# Reshaping a minibinder for a JAB domain protein

The starting design is a 73-residue minibinder whose two helices and N-terminal loop lie against a JAB domain-containing protein from Cytophagales.

Target: MKIEINTMKRVAEISAKYEVKEEQKLGKVTYSGHAYEFAKEVFPVDLQHREALISIYLNRSNEILGYTVISLGGVSGTMADPKLVFQHALLCNASQFIIAHNHPSGNLEPSGHDLSLTQKLKLAGKLMDLPMIDHLILTTEGYKSFADEGLL

Starting design: VNYINPPQLDADGQRDYLATLERQSASMDAFLDAMEGVPDPSPEQRELRDIVRHFRALARAIMARLRADLAAR

Predicted complex (target, then binder):
């Protein structure tokens, strides 16, 4: 089937395009602050300038396998595609993941779009046995963890 | 700019990855089977179905590759 052949080629192409940093350990997430410091370190934009959203992938031991940039424009529907989040999760054999996005204003309150995206990823993750274990809102001064706040 | 460490797997690691994908695929199959019994799914149900269909196809492709690699060892 033509679609199945294209899927196999894409799997091989994605695997070949991933960079390997000489088997460096990227750290372990034992609490939300570890995820915040990692997310801040790797964030693709200035936290005060424009919105972006990343996904951080973990193994069962909470070790960071890697991250990917999901969106350069916030969390609204077409900007933050759940298919990209889970595609990378499967390809790196992630057991769980965290999403993180910033609010350039410094406001830590979740928007309606933040809440909607969180619900969608939580439901899809449960169905695929690939749980999202947190959602972080980042600023230069601190963060809000959905898990810590009981919003998951 | 996307940075993900690819899995570096010996045969035991490949078997563990395959087992994980089999469990995830079983969860996806169960959901999609249940959705066939829903004559008029909600917009949310349709969106979840489309996501799960997409990843079932990807999981199957990865499993086929792992099975071939293990058989060749």

The binder's loop runs along the target strand carrying Leu65 and Tyr67. Helix 1 meets the target around Asn93 and Asp129, while helix 2 covers a largely hydrophobic surface that includes target Phe86, Leu90 and Leu127.

All structures and binding outcomes here are computed, not measured. Each design is compared with the parent, the best design up to that point.

## Y3I+Q24L

Problem: Characterise the predicted effect of Y3I+Q24L on binding.

Solution: Unfavourable: modelled binding suffers, and the parent stays. In the binder's loop, Ile3 keeps the backbone hydrogen bond to target Tyr67 but loses the tyrosine's contact with Leu26. On helix 1, Leu24 cannot make the glutamine's hydrogen bond to the target's Asp129 backbone. Either loss could contribute.

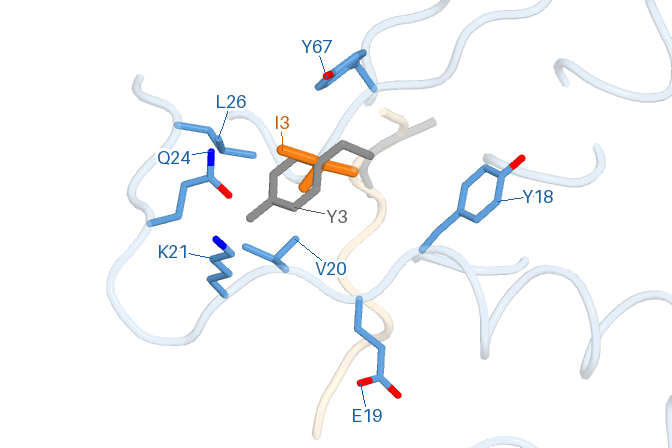
Y3I near target Leu26 and Tyr67, with the old side chain gray, the new one orange and target residues blue. In every panel, a dashed line is a polar contact in that particular model; some don't hold up in repeat predictions, and the text doesn't count them.

## Q24R+E47D+R65E

Problem: Does Q24R+E47D+R65E tend to improve or spoil predicted binding?

Solution: It tends to improve it, and this design becomes the parent. The longer Arg24 hydrogen-bonds to the backbone of target Ala94 and Met128 as well as Asp129. On helix 2, Asp47 preserves the salt bridge to target Lys120, and position 65 has no steady contact before or after. Arginine suits backbone carbonyls, but its share of the gain is not isolated.

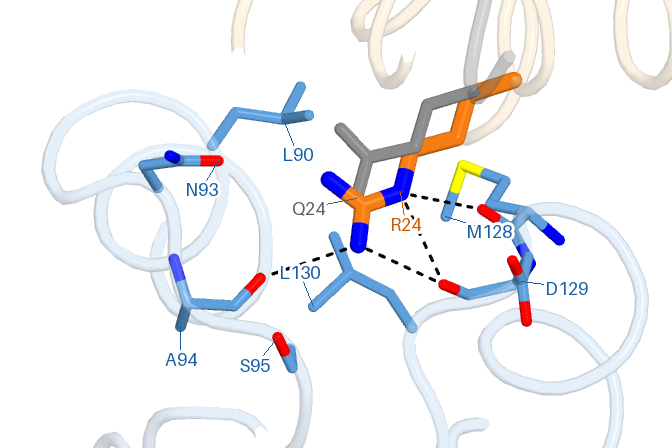
Q24R beside target Ala94, Met128 and Asp129.

## P6G+R24M+A57G

Problem: True or false: P6G+R24M+A57G changes predicted binding very little.

Solution: False; it deteriorates sharply, and the parent stays. Met24 rests on target Leu90 and Leu130 without the arginine's hydrogen bonds. Binder Gly6 only grazes the target and Gly57 stays clear, though glycines may loosen the loop and helix 2.

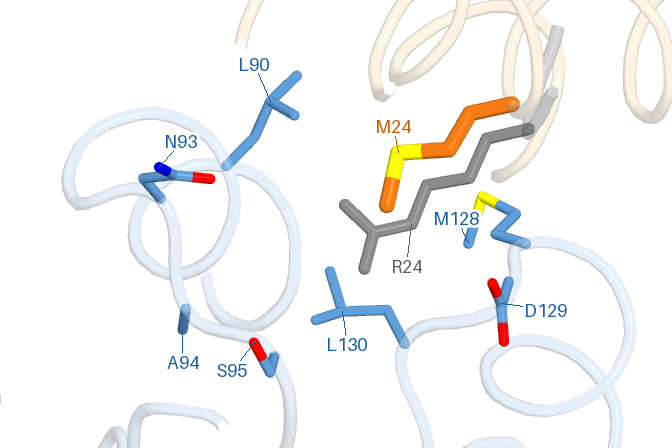
R24M near target Leu90, Asp129 and Leu130.

## D16S

Problem: How does D16S affect modelled binding?

Solution: It is essentially unaltered, so the parent stays. Binder Asp16, on helix 1, pairs with target Arg60 in the starting design but has no steady partner in the parent. Serine has none either, although the binder shifts, so the charge seems dispensable.

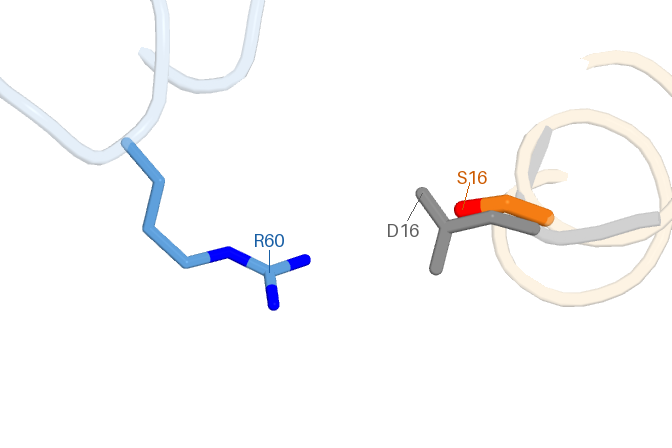
D16S and target Arg60.

## Y3F+L58I

Problem: Is Y3F+L58I expected to help or harm binding?

Solution: It seems to do neither, and the parent stays. Binder Tyr3 now only brushes the target strand, whereas Phe3 lies against Tyr67 with a backbone hydrogen bond. Ile58, on helix 2, keeps the leucine's contacts with target Gln87 and Leu90 and adds Thr7. Both replacements largely preserve size and character.

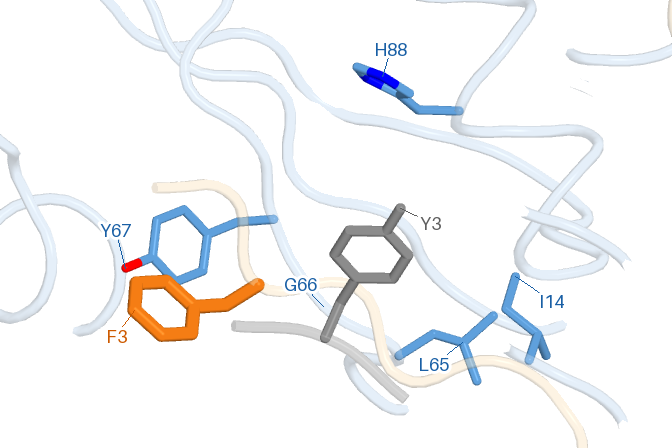
Y3F beside target Leu65, Gly66 and Tyr67.

## Y17V+D50Y

Problem: True or false: Y17V+D50Y leaves predicted binding much the same.

Solution: False; it falls steeply, and the parent stays. On helix 1, Val17 still touches target Asn93 but lacks the hydroxyl with which tyrosine bonds to the Leu90 backbone. On helix 2, Tyr50 leans on target Lys83, which the aspartate hardly reaches. The lost hydrogen bond is a plausible cause, though losing the acid near a lysine may also matter.

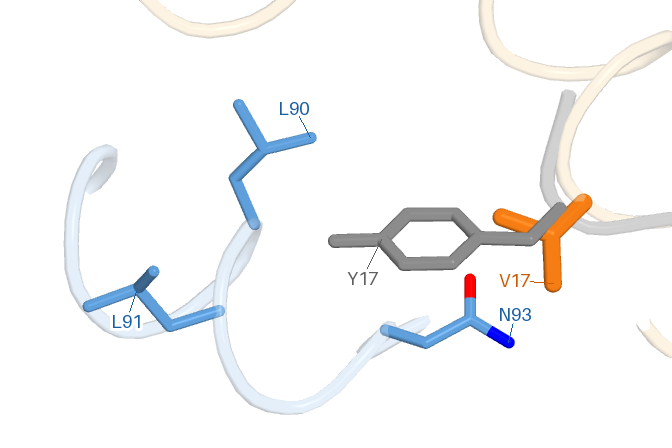
Y17V near target Leu90 and Asn93.

## I4T

Problem: Characterise the computed effect of I4T on binding.

Solution: Neutral, so the parent stays. Binder Ile4 has only glancing contact with target Leu65 and Cys92 in this parent, and threonine likewise skims Gly66 and Cys92. There is apparently little packing to lose.

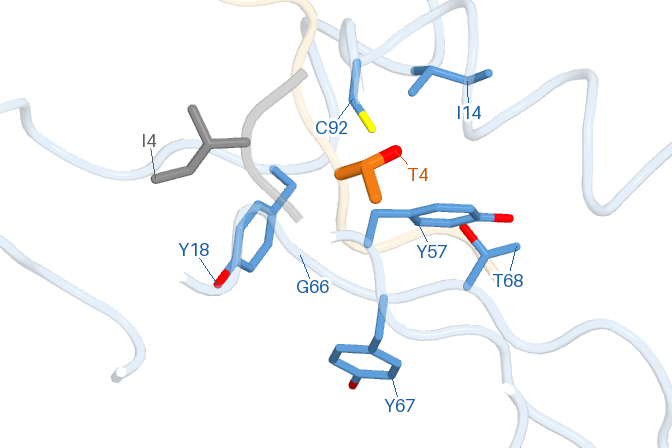
I4T near target Gly66 and Cys92, with the old binder laid onto the new pose.

## V1A+L21W+I51G

Problem: Does V1A+L21W+I51G tend to strengthen or weaken predicted binding?

Solution: It weakens it greatly, and the parent stays. Binder Ala1 loosens the hold on target Val69, while Trp21, on helix 1, gains packing against target Leu90 and Leu130. Gly51 gives up the isoleucine's contacts with target Pro82 and Lys120, probably leaving a gap under helix 2. Binder Arg24 also loses its bond to Ala94, so several causes are possible.

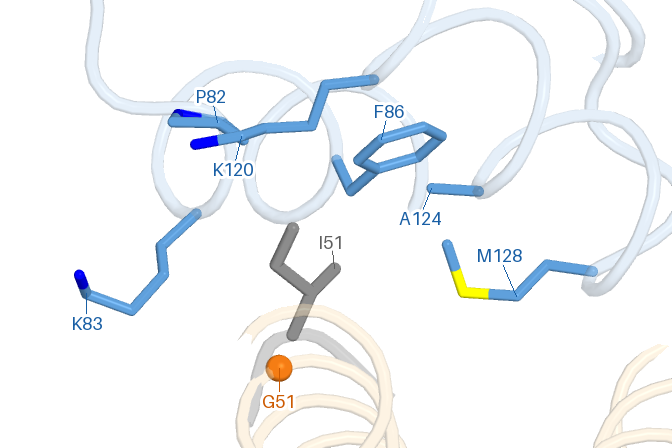
I51G facing target Pro82 and Lys120.

## F31Y+V52L

Problem: True or false: F31Y+V52L makes little difference to modelled binding.

Solution: True, and the parent stays. Tyr31, on helix 1, covers target Leu127 as phenylalanine does. Leu52, on helix 2, keeps the valine's contact with Leu127 and also reaches Met128. This hydrophobic patch seems to accept slightly larger side chains without rewarding them.

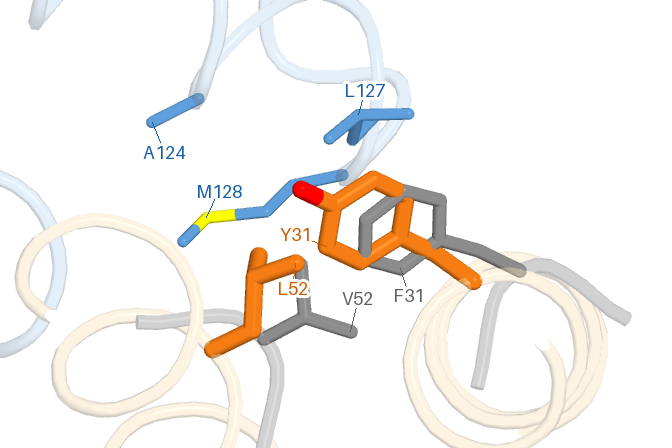
V52L and F31Y around target Leu127 and Met128.

## V1W+R24N

Problem: What is the predicted effect of V1W+R24N on binding?

Solution: Strongly unfavourable, so the parent stays. Despite its size, binder Trp1 meets target Val69 less closely than valine does. The short Asn24 keeps only the hydrogen bond to the target's Met128 backbone, and neighbouring binder Arg23 loses its salt bridge to Asp129. Damage at either site could be responsible.

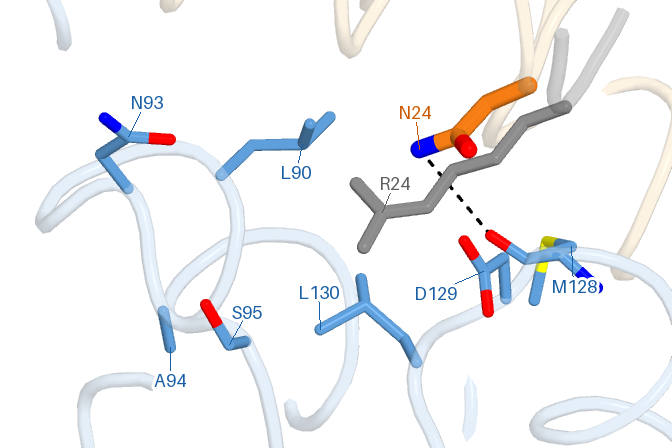
R24N beside target Ala94, Met128 and Asp129.

## P7A

Problem: Is P7A expected to improve or spoil binding?

Solution: It is predicted to improve it, and this design becomes the parent. Neither residue at binder position 7 holds a steady contact. However, the binder repositions, and its Val1 gains packing on target Tyr57 and Gly66 and backbone hydrogen bonding with Tyr67. Removing the rigid proline may let the loop settle against the strand.

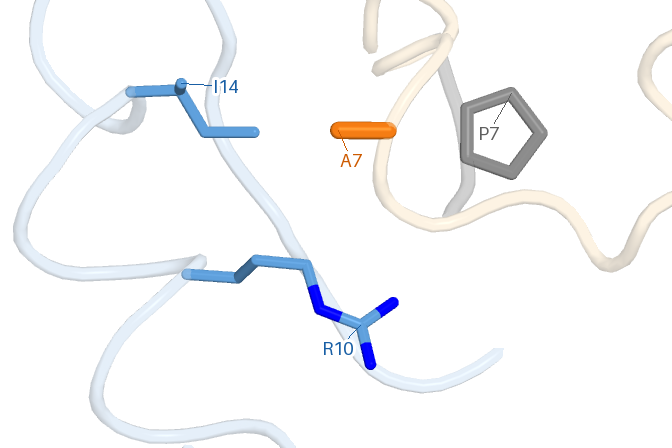
P7A with target Arg10 and Ile14, the old binder laid onto the new pose.

## F55N+A57V

Problem: True or false: F55N+A57V barely alters predicted binding.

Solution: False; it improves, making this the new parent. On helix 2, Asn55 retains the phenylalanine's contacts with target Phe86, Leu90 and Met128 and adds hydrogen bonds to the Lys83 and Gln87 backbone. Binder Ile51 gains contact with target Lys83 and Ala124, while position 57 stays off the interface. A small amide with backbone partners may suit this site, though N55 is never compared alone.

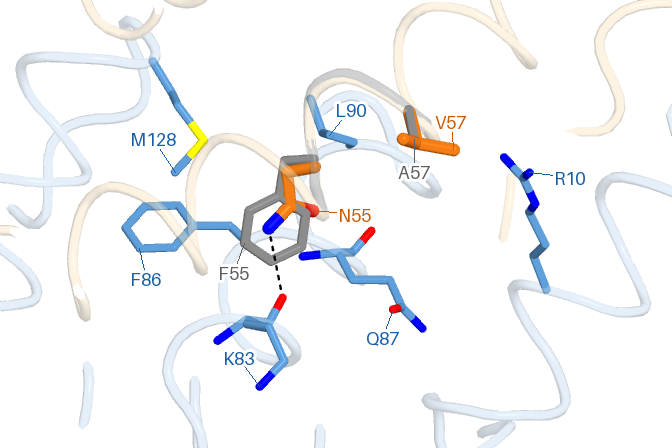
F55N and A57V with target Lys83, Phe86 and Gln87, the old binder laid onto the new pose.

## F31M+D47Q

Problem: Characterise the modelled effect of F31M+D47Q on binding.

Solution: Very unfavourable, and the parent stays. No reliable bound arrangement emerges, so the new contacts are unknown. The replacements remove the binder's ring over target Leu127 and the charge that pairs with target Lys120, and either could matter.

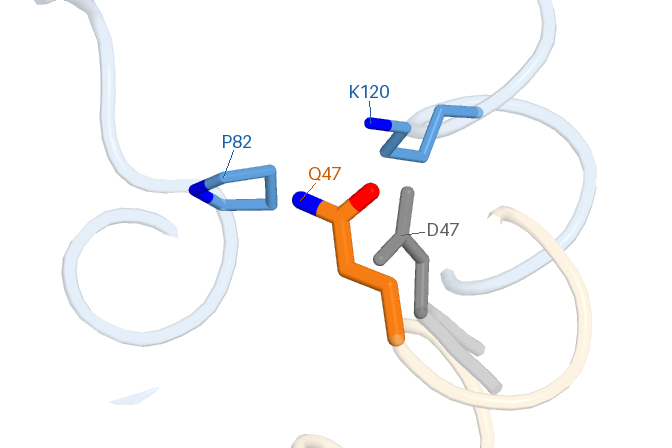
D47Q near target Pro82 and Lys120, with the variant laid onto the parent's pose.

## T20S+R24I+A68Y

Problem: Does T20S+R24I+A68Y tend to help or hinder predicted binding?

Solution: It seems to do neither, and the parent stays. Ile24 exchanges the arginine's hydrogen bonds for packing on target Leu90 and Leu130, and position 68 remains out of contact. Binder Ser20 bonds to target Asn93, which threonine only grazes, and binder Arg23 gains a bond to the Asp129 backbone. These may compensate; in any case, Arg24 is not indispensable.

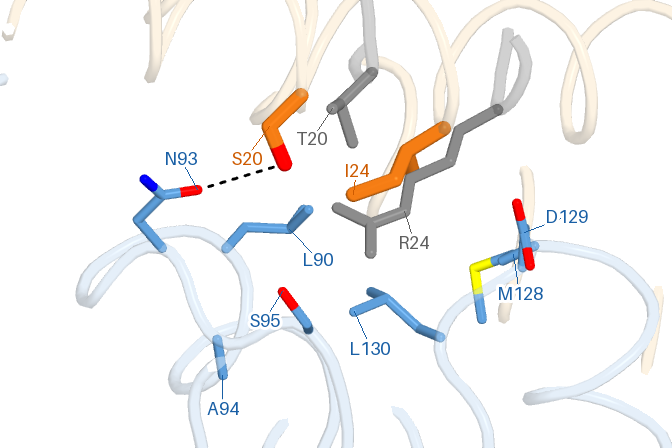
R24I and T20S near target Leu90, Asn93 and Leu130.

## Y3F+H54Y+V57I

Problem: True or false: Y3F+H54Y+V57I changes computed binding very little.

Solution: True, so the parent stays. Binder Tyr3 now lies on target His88 and Leu91, and Phe3 keeps that packing while losing a hydrogen bond to His88. On helix 2, Tyr54 reproduces the histidine's contact with target Lys83 and bond to Gln87. Position 57 remains clear of the target, so most contacts survive.

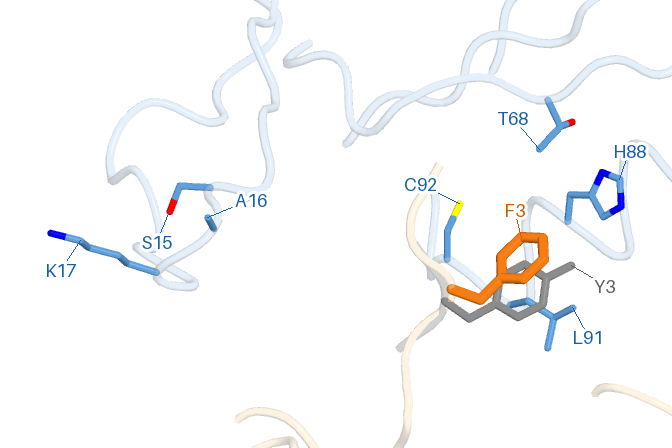
Y3F beside target His88 and Leu91.

## L58P+A59G

Problem: How is L58P+A59G expected to affect binding?

Solution: Predicted binding suffers badly, with no dependable placement of the binder, and the parent stays. Binder Leu58 packs against target Gln87, Leu90 and Leu91, and Ala59 just reaches Leu90. Proline and glycine side by side probably disturb helix 2 as well as removing that packing.

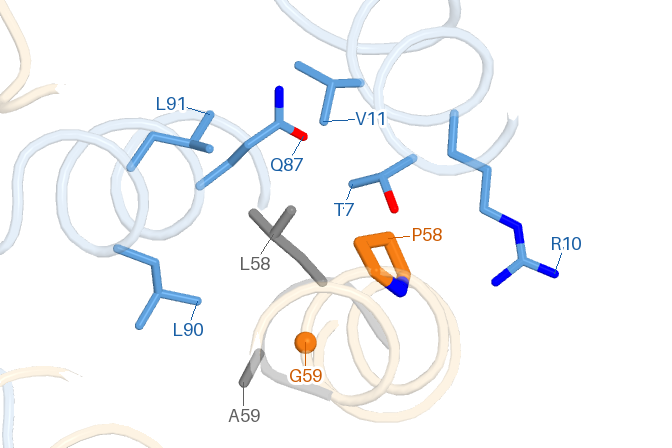
L58P and A59G near target Gln87, Leu90 and Leu91, with the variant laid onto the parent's pose.

## R24Q+V57P

Problem: Does R24Q+V57P tend to improve or spoil modelled binding?

Solution: Apparently neither, and the parent stays. Binder Gln24 loses the bonds to target Ala94 and Met128 but keeps the one to Asp129 and the packing on Met128 and Leu130, which may suffice. Pro57, like valine, makes no steady contact, and the contacts do not explain why helix 2 tolerates it.

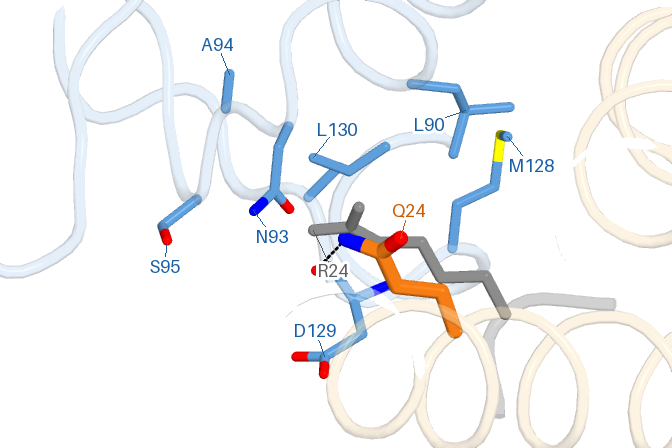
R24Q beside target Met128, Asp129 and Leu130.

## N5I+Y17D+F31W

Problem: True or false: N5I+Y17D+F31W has little effect on predicted binding.

Solution: False; it deteriorates, and the parent stays. Binder Ile5 gains only a light touch on target Leu91, and Trp31 still covers Leu127. Asp17 bonds to target Asn93 in place of the tyrosine's bond to the Leu90 backbone. The binder also shifts, and its Val1 loses packing on target Tyr57, Leu65 and Gly66, so the cause may lie at either site.

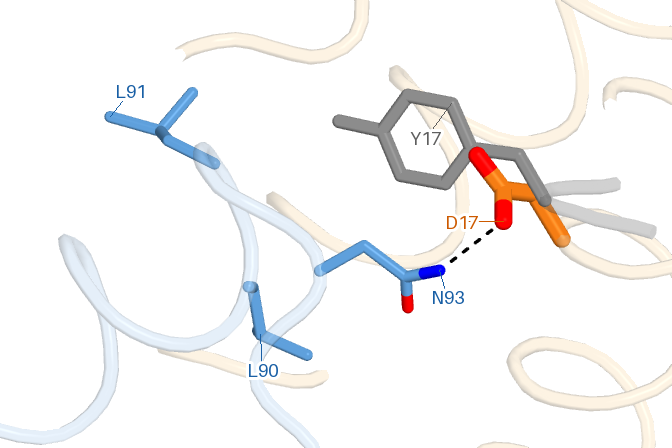
Y17D near target Leu90 and Asn93.

## What this target wants

The best design carries P7A+Q24R+E47D+F55N+A57V+R65E. Its interface is modelled with confidence, and its predicted binding is far better than that of the starting design.

Final design: VNYINPAQLDADGQRDYLATLERRSASMDAFLDAMEGVPDPSPEQRDLRDIVRHNRVLARAIMAELRADLAAR

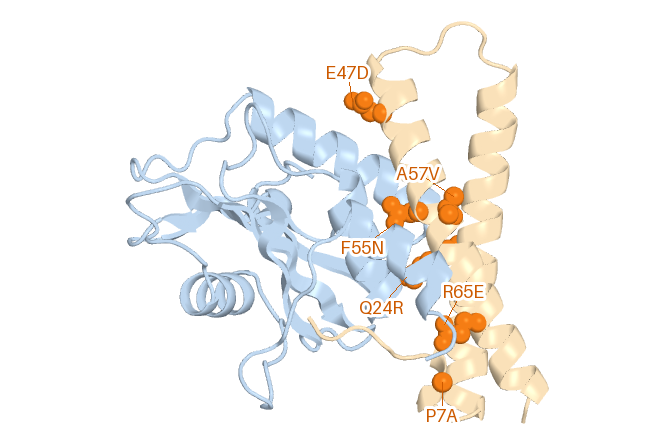
The final complex, with the target pale blue, the binder pale orange and side chains that differ from the start as orange spheres.

The predictions favour a helix 2 that covers the target's hydrophobic surface with binder Leu48, Ile51, Val52, Leu58 and Ile62, joined by an aromatic residue at 31 over target Leu127. They also favour polar groups with definite partners: binder Tyr17 and Asn55 reaching target backbone, and an acid at 47 facing target Lys120. Binder Arg24 bonds extensively to target backbone, although designs with glutamine or isoleucine there can match it. In the loop, alanine at 7 is preferred to proline, with binder Val1 lying along the target strand.

The predictions argue against designs that strip the side chain from binder position 51, lose the tyrosine at 17, put proline and glycine at 58 and 59, or remove both the ring at 31 and the charge at 47. These cautions come from combined replacements, so the weight of each position remains an inference.